# Redesigning a minibinder for the ATP synthase epsilon chain

The target is the ATP synthase epsilon chain from Hyphomicrobiales: MAEPFLFDLVTPSALLISEEVQQVVVPGQEGFFTMLRQHAPLMTTLKPGFLEVLKTSGETQRIYVRGGFADATPDSLTILADFAVPETELNADIIDEHIREAEAELEAAAGDMSKYPVAHKRVSDLHDVRRWIIPA

The starting binder: SIEELEAMIRFVEMLVERYPDEEDLKEFLDELYEVKENPDEEKFEKVLKQFREIAPDFLFYLKEKQQ

This is the structural model for those sequences.
Amino acid sequence: MAEPFLFDLVTPSALLISEEVQQVVVPGQEGFFTMLRQHAPLMTTLKPGFLEVLKTSGETQRIYVRGGFADATPDSLTILADFAVPETELNADIIDEHIREAEAELEAAAGDMSKYPVAHKRVSDLHDVRRWIIPA
Amino acid sequence: SIEELEAMIRFVEMLVERYPDEEDLKEFLDELYEVKENPDEEKFEKVLKQFREIAPDFLFYLKEKQQ
Repeated sequence: MAEPFLFDLVTPSALLISEEVQQVVVPGQEGFFTMLRQHAPLMTTLKPGFLEVLKTSGETQRIYVRGGFADATPDSLTILADFAVPETELNADIIDEHIREAEAELEAAAGDMSKYPVAHKRVSDLHDVRRWIIPA
Repeated sequence: SIEELEAMIRFVEMLVERYPDEEDLKEFLDELYEVKENPDEEKFEKVLKQFREIAPDFLFYLKEKQQ
């Protein structure tokens, strides 16, 4: 049994999760990383995707996040998410709205070399999420 | 990095919108905007440290409000 660490998942409107957990897989901008007790300090932005939370009970929970920020220390992980819902509450309407918002941001980023690659990747990542919840 | 700064700005903008009476949030947001307009490594590290201090206080505040 892995040693637990404190996991906080916060949105601007709510503290969604605040509990000790064994493991969280985080969709970081540079790729997924696995948070465990005594992880080296890490700060990164999030790509659209799923947090996978392994609770101390041994149960897992998946939570869709879009946008935000992860701050890991050796004994805690704080996720500040622009949007977050449990996988069981995620549907195509939510993802399609987020895709429309990301496409608008991509169009607004046209000609801006510092913003365009990130905006383009965000649209791509959201389509990957949509394929996940709506299998062919 | 600039991506991290922009993510902080978006999150704090949402906090200000949600909690319009919190003057400390508005002041912090203004500081973030200043760093974005005049990028400097020392200023960026300062706002990162401030952000980490604010986040625990807000987690506590949100937890109390939900109870």

All structures and binding effects here are predicted by computer, not measured in a lab.

## Design 1: F51Y

Q: Does the binder change F51Y favor or disfavor binding?

A: It is predicted to disfavor binding. The change adds a hydroxyl to a ring in helix 3. Neither version docks convincingly, so contacts cannot say why.

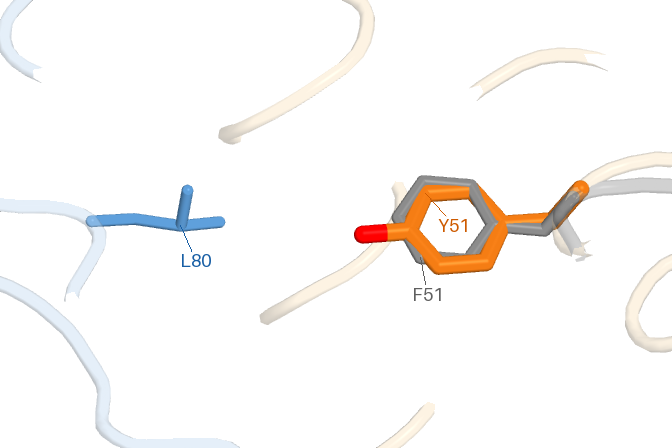
F51Y near target L80, with the old binder overlaid on the new pose, the old side chain gray, the new orange and target residues blue. These views use one predicted model apiece and draw its polar contacts as dashes; the text follows the consensus of the predictions, so the two can differ.

## Design 2: R52V+Q66R

Q: If built, would R52V+Q66R beat the starting binder?

A: Probably not; it is expected to fall short. Helix 3 loses one arginine and gains another, with no reliable pose to interpret.

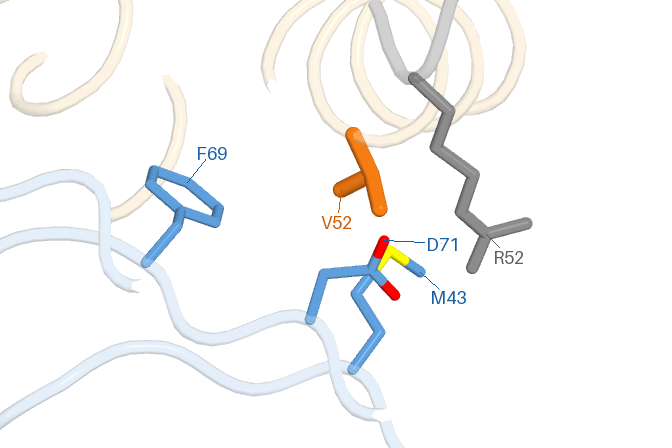
R52V beside target M43, F69 and D71.

## Design 3: A7Q+Y19E

Q: What's the binding verdict on A7Q+Y19E?

A: No real predicted difference, so the start stays. A pose does emerge: Q7 in helix 1 lies against target T45, G68 and F69, hydrogen bonding to the G68 backbone. The binder's loop residue E19 makes no lasting contact.

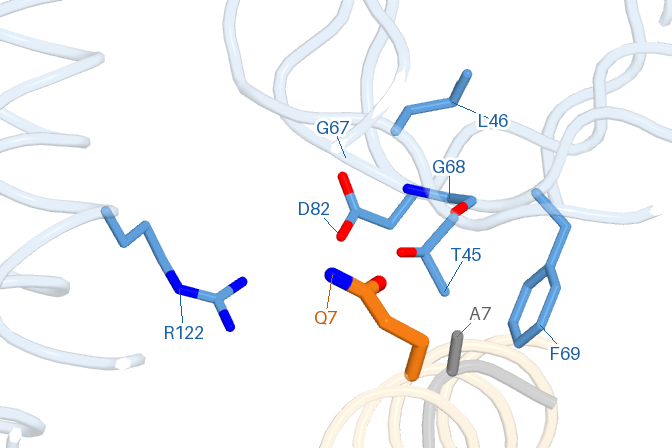
A7Q among target residues including T45, G68 and F69.

## Design 4: F11E

Q: Would F11E disrupt binding?

A: Yes, predicted binding suffers. There is no dependable pose, but swapping a ring for a charge may cost helix 1 useful hydrophobic surface.

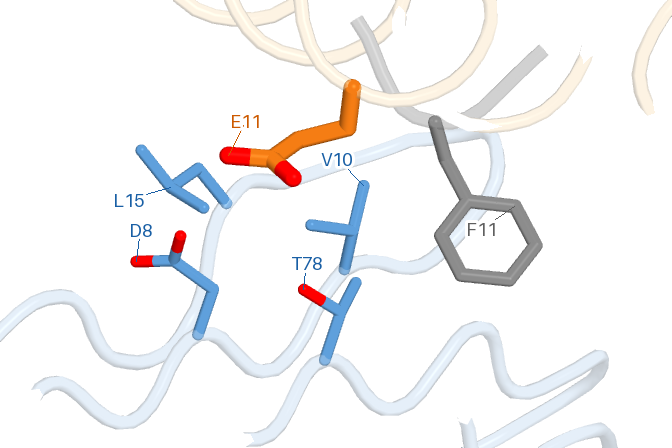
F11E near target D8, V10, L15 and T78, with the old binder overlaid on the new pose.

## Design 5: E6Y+F51L

Q: What does E6Y+F51L do to the strength of the complex?

A: Nothing notable in the model, and neither change is kept. Binder L51 preserves a hydrophobic side chain and meets target F69 and L80, while Y6 in helix 1 finds no consistent partner.

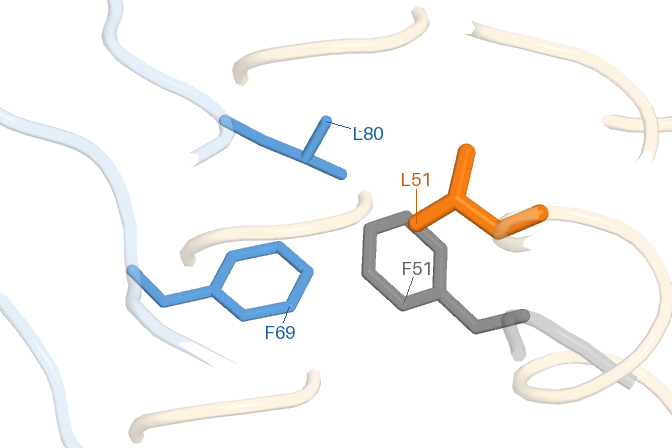
F51L beside target F69 and L80.

## Design 6: E6L+A7Q

Q: Does E6L+A7Q favor or disfavor binding?

A: It favors predicted binding and becomes the best design so far. Binder L6 grazes target K115 and V118. Binder Q7 again reaches target T45, G68 and F69, making a backbone hydrogen bond that alanine's side chain cannot. Since A7Q only tied when paired with Y19E, its companion change seems to matter.

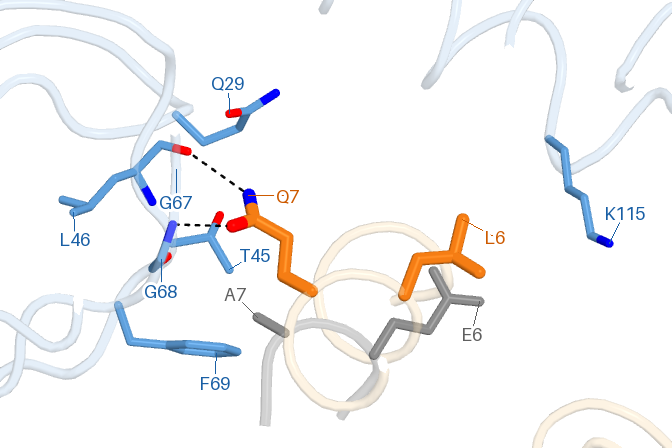
E6L+A7Q with target residues including T45, G68, F69 and K115.

## Design 7: M8L

Q: If built, would M8L beat the best design so far?

A: Probably not; it is predicted to fall short. M8 in helix 1 rests on target F69, and with leucine the binder no longer docks reliably. The branched side chain may fit less easily in this version of the binder.

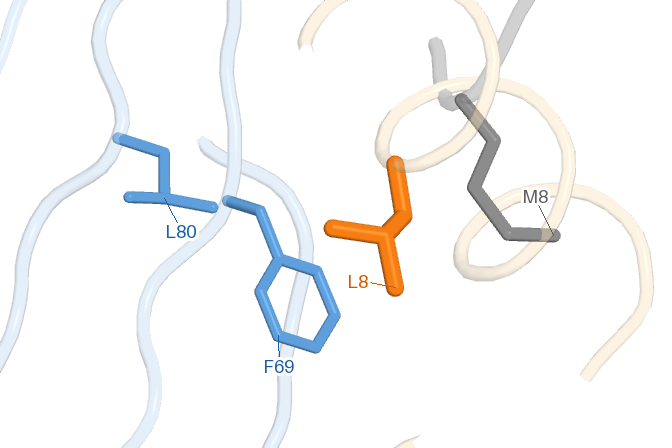
M8L beside target F69 and L80.

## Design 8: E3Q+F51N

Q: What's the binding verdict on E3Q+F51N?

A: Very unfavorable: far weaker predicted binding. Beforehand, E3 in helix 1 touches target Q29 and V118, and binder F51 nestles against target M43, F69 and L80. Afterward the pose is uncertain. Small, polar asparagine probably suits that hydrophobic patch poorly, though E3Q may contribute.

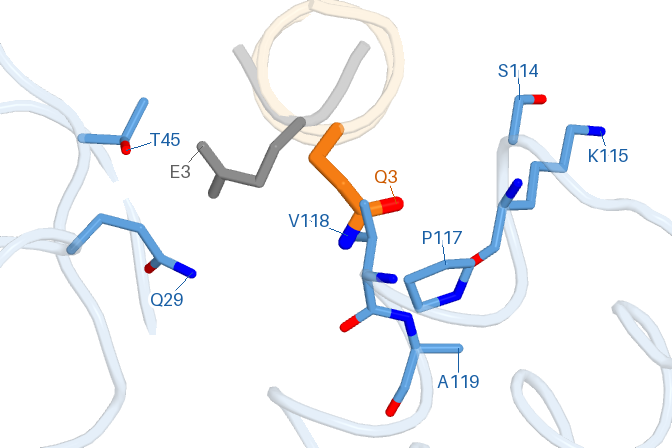
E3Q overlaid on the earlier pose, near target residues including Q29, T45 and V118.

## Design 9: Y19W+F58Y

Q: Would Y19W+F58Y disrupt binding?

A: Yes, modelled binding weakens and the pose becomes unclear. Binder Y19 hydrogen bonds to the target's P12 backbone, and F58 in helix 3 covers target V10 and P12. Losing the hydroxyl at 19 or adding one at 58, beside nonpolar residues, could be responsible.

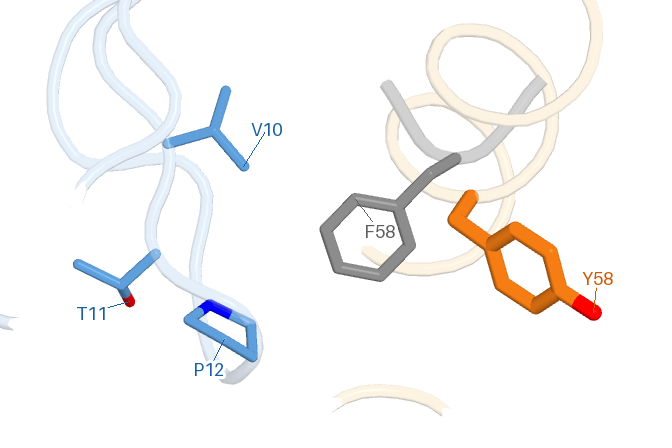
F58Y beside target V10, T11 and P12.

## Design 10: R52G+A55Q

Q: What does R52G+A55Q do to the strength of the complex?

A: It is predicted to weaken it greatly, leaving no trustworthy pose. Binder R52 leans on target M43 and forms a salt bridge with D71; binder A55 sits against target L80. Glycine cannot make that bridge and may loosen helix 3, while glutamine may crowd L80.

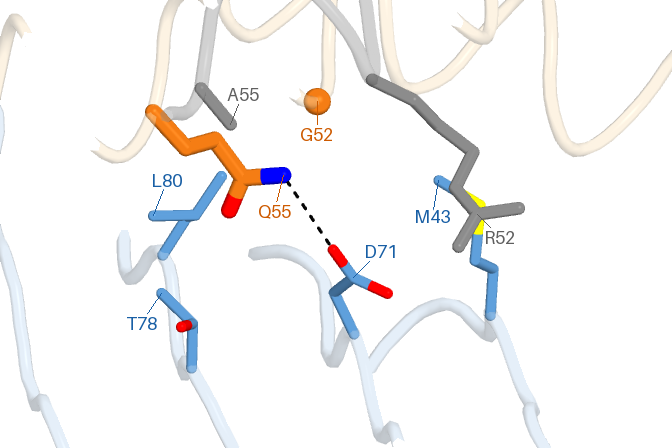
R52G+A55Q with target M43, D71, T78 and L80.

## Design 11: M8L+R18E

Q: Does M8L+R18E favor or disfavor binding?

A: It favors binding in the model, and both changes carry forward. Binder L8 keeps the contact with target F69. In helix 1, R18 only brushes target P12 and S13, whereas E18 settles onto S13. Binder F58 also picks up target T11. Because M8L alone fared worse, R18E probably drives the gain.

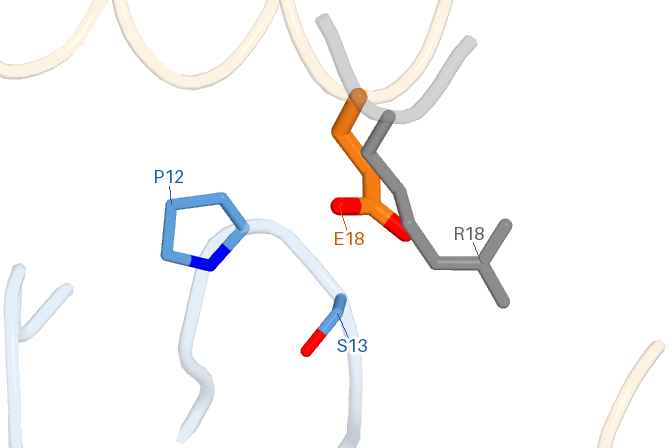
R18E beside target P12 and S13.

## Design 12: K36E

Q: If built, would K36E beat the best design so far?

A: Most likely, yes, according to the prediction, so it is kept. K36 in helix 2 sits near the target's K115, positive against positive. Glutamate turns that likely repulsion into a salt bridge, apparently outweighing binder F51's lost contact with target L80.

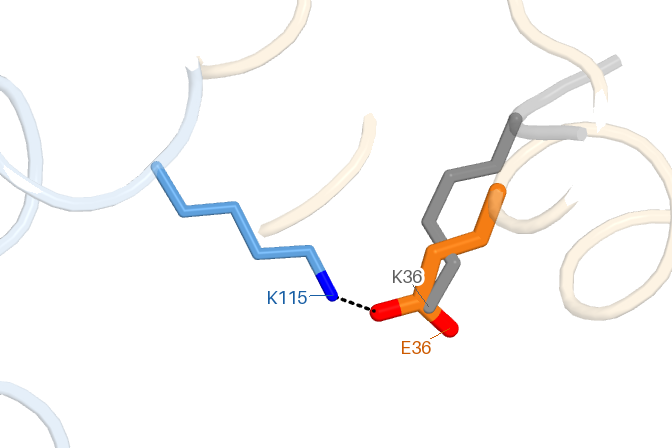
K36E beside target K115.

## Design 13: L48R

Q: What's the binding verdict on L48R?

A: Indifferent: computed binding is about the same, and the change is dropped. L48 in helix 3 only skims target F69, and arginine finds no steady partner. A new salt bridge between binder R10 and target D82 brings no evident net gain.

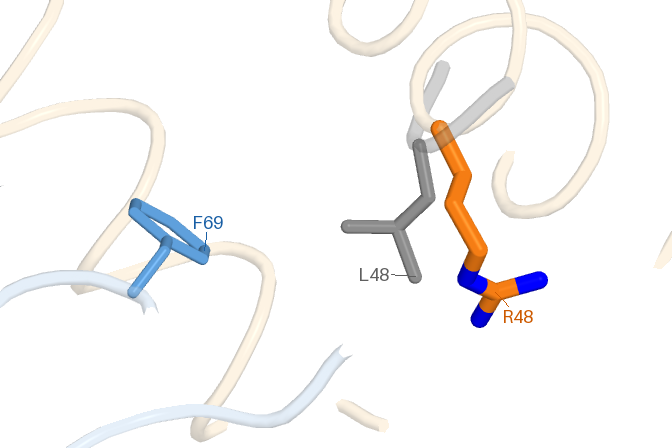
L48R near target F69.

## Design 14: E3L+R52T

Q: Would E3L+R52T disrupt binding?

A: Yes, weaker binding is expected. Binder L3 still touches target Q29 and V118 but loses glutamate's hydrogen bond to target T45. Binder T52 still touches target M43 but loses the bridge to D71. Packing alone seems a poor substitute for these polar links, though their shares cannot be separated.

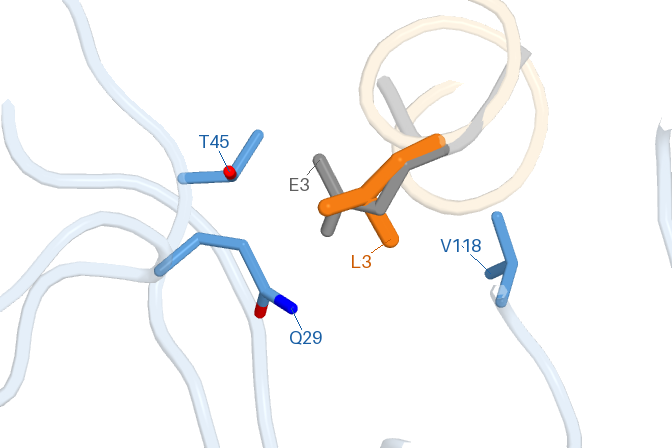
E3L with target Q29, T45 and V118.

## Design 15: L6V+Q7M

Q: What does L6V+Q7M do to the strength of the complex?

A: It weakens the modelled complex. The binder's shorter V6 hardly reaches target K115. Binder M7 still lies against target T45 and F69 but lacks glutamine's hydrogen bonds to the target backbone at L46 and G68, a plausible cost. Elsewhere, binder F51 regains target L80, and binder R10 bridges to target D82 while approaching the like-charged R66.

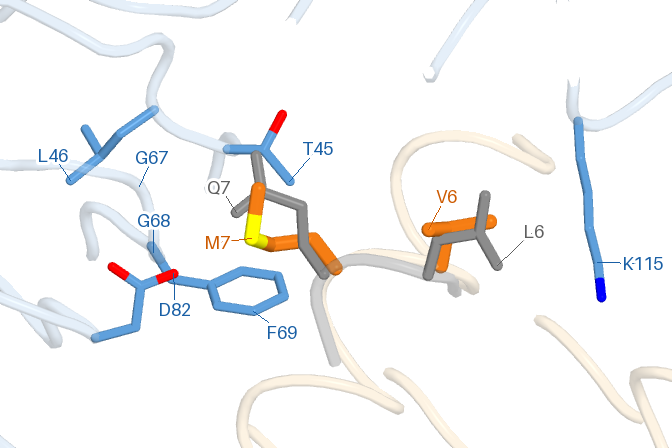
L6V+Q7M with target residues including L46, G68 and K115.

## Design 16: V12T

Q: Does V12T favor or disfavor binding?

A: It is predicted to do neither, and is not kept. At this helix 1 position, neither valine nor the similarly sized threonine consistently touches the target.

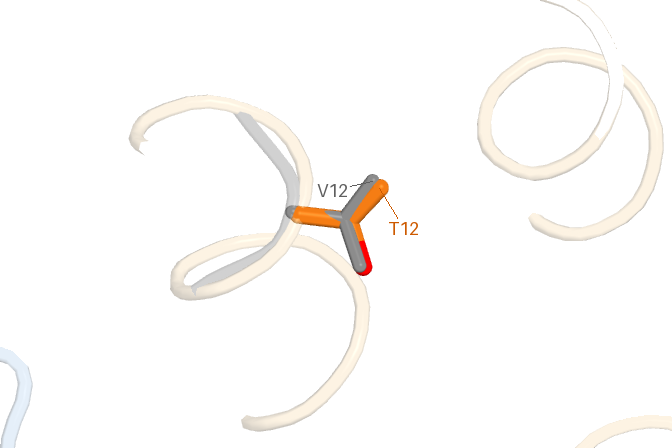
V12T, with no target residue close enough to draw.

## Design 17: L25I+P56K

Q: If built, would L25I+P56K beat the best design so far?

A: Most likely, yes: predicted binding improves, and both changes stay. Neither position 25 in helix 2 nor 56 in helix 3 holds a target contact before or after, so any effect looks indirect. Removing proline may steady helix 3. Binder F51 regains target L80, binder F58 trades target T11 for V10, and binder Y19 loses its hydrogen bond to target P12.

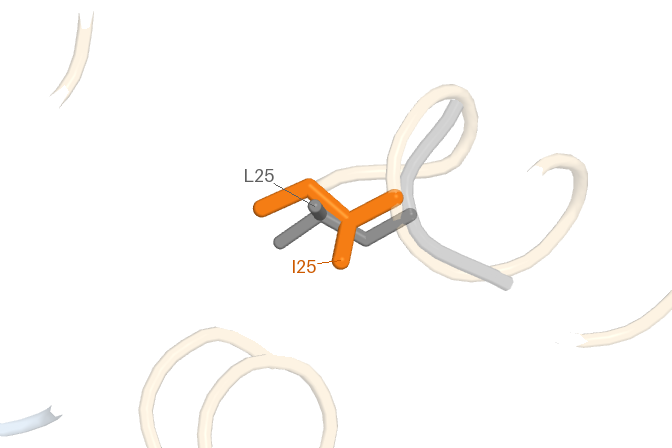
L25I, with no target residue near enough to show.

## Design 18: L48R+I54V

Q: What's the binding verdict on L48R+I54V?

A: Indifferent: no real predicted shift, so neither is adopted. In helix 3, R48 touches target M43 more lightly than leucine does, and position 54 has no regular target contact either way.

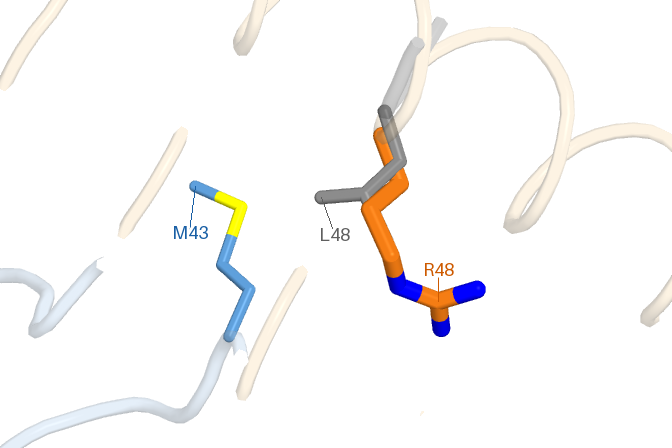
L48R near target M43.

## Design 19: E18D+F51K

Q: Would E18D+F51K disrupt binding?

A: Yes, predicted binding falls sharply. The binder's shorter D18 only grazes target P12 and S13. Binder K51 retains target M43 and F69 but loses L80. A charge on that hydrophobic patch is a likely culprit, although the two changes are not tested separately.

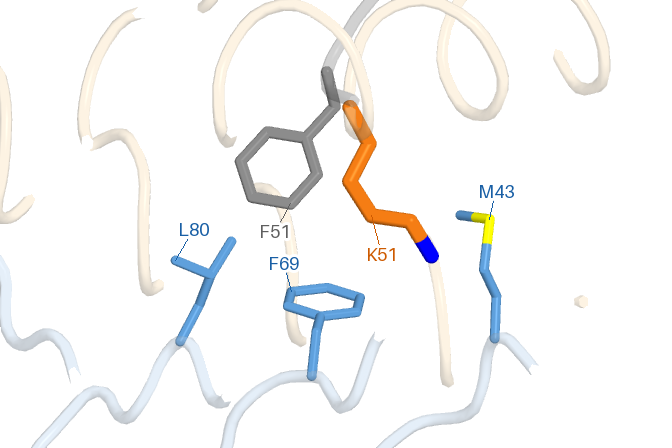
F51K with target M43, F69 and L80.

## The final design

Design 17 is the overall best, carrying E6L+A7Q+M8L+R18E+L25I+K36E+P56K. It is predicted to bind far better than the start, with a confidently modelled interface.

Its sequence: SIEELLQLIRFVEMLVEEYPDEEDIKEFLDELYEVEENPDEEKFEKVLKQFREIAKDFLFYLKEKQQ

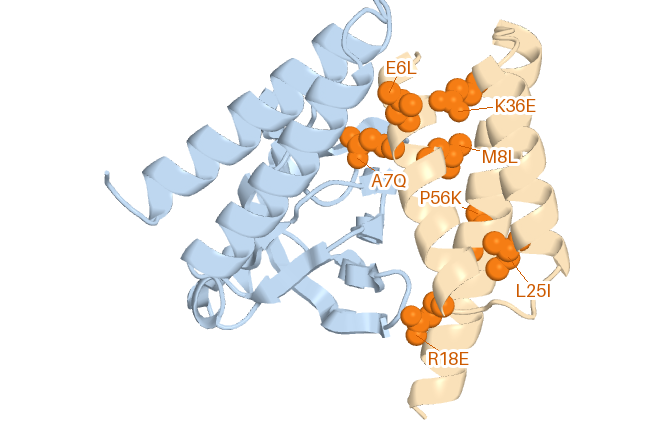
The final complex, with the target pale blue, the binder pale orange and side chains that differ from the start as orange spheres.

## What this target wants

The predictions favor a hydrophobic face built from helices 1 and 3. Binder F51 covers target M43, F69 and L80, supported by binder L8, L48 and a small A55. Binder F11, M14, L15 and F58 gather around target P12, and binder L62 meets target A14 and L15.

Around that face, they favor matched polar groups: an amide at binder position 7 for the backbone of target L46 and G68, and glutamates at binder positions 3, 18 and 36 for target T45, S13 and K115, respectively. Binder R52 pairs with target D71. The final model also bridges binder R10 to target D82 and E105, and binder K63 to target D8, though no design varies those positions.

The predictions argue against polar or charged replacements for binder F11 and F51, and against a positive charge facing target K115. Designs that give up the polar links at binder positions 3, 7 or 52 also fare worse, though that evidence comes from paired changes. Binder positions 12, 48 and 54 tolerate the changes tried.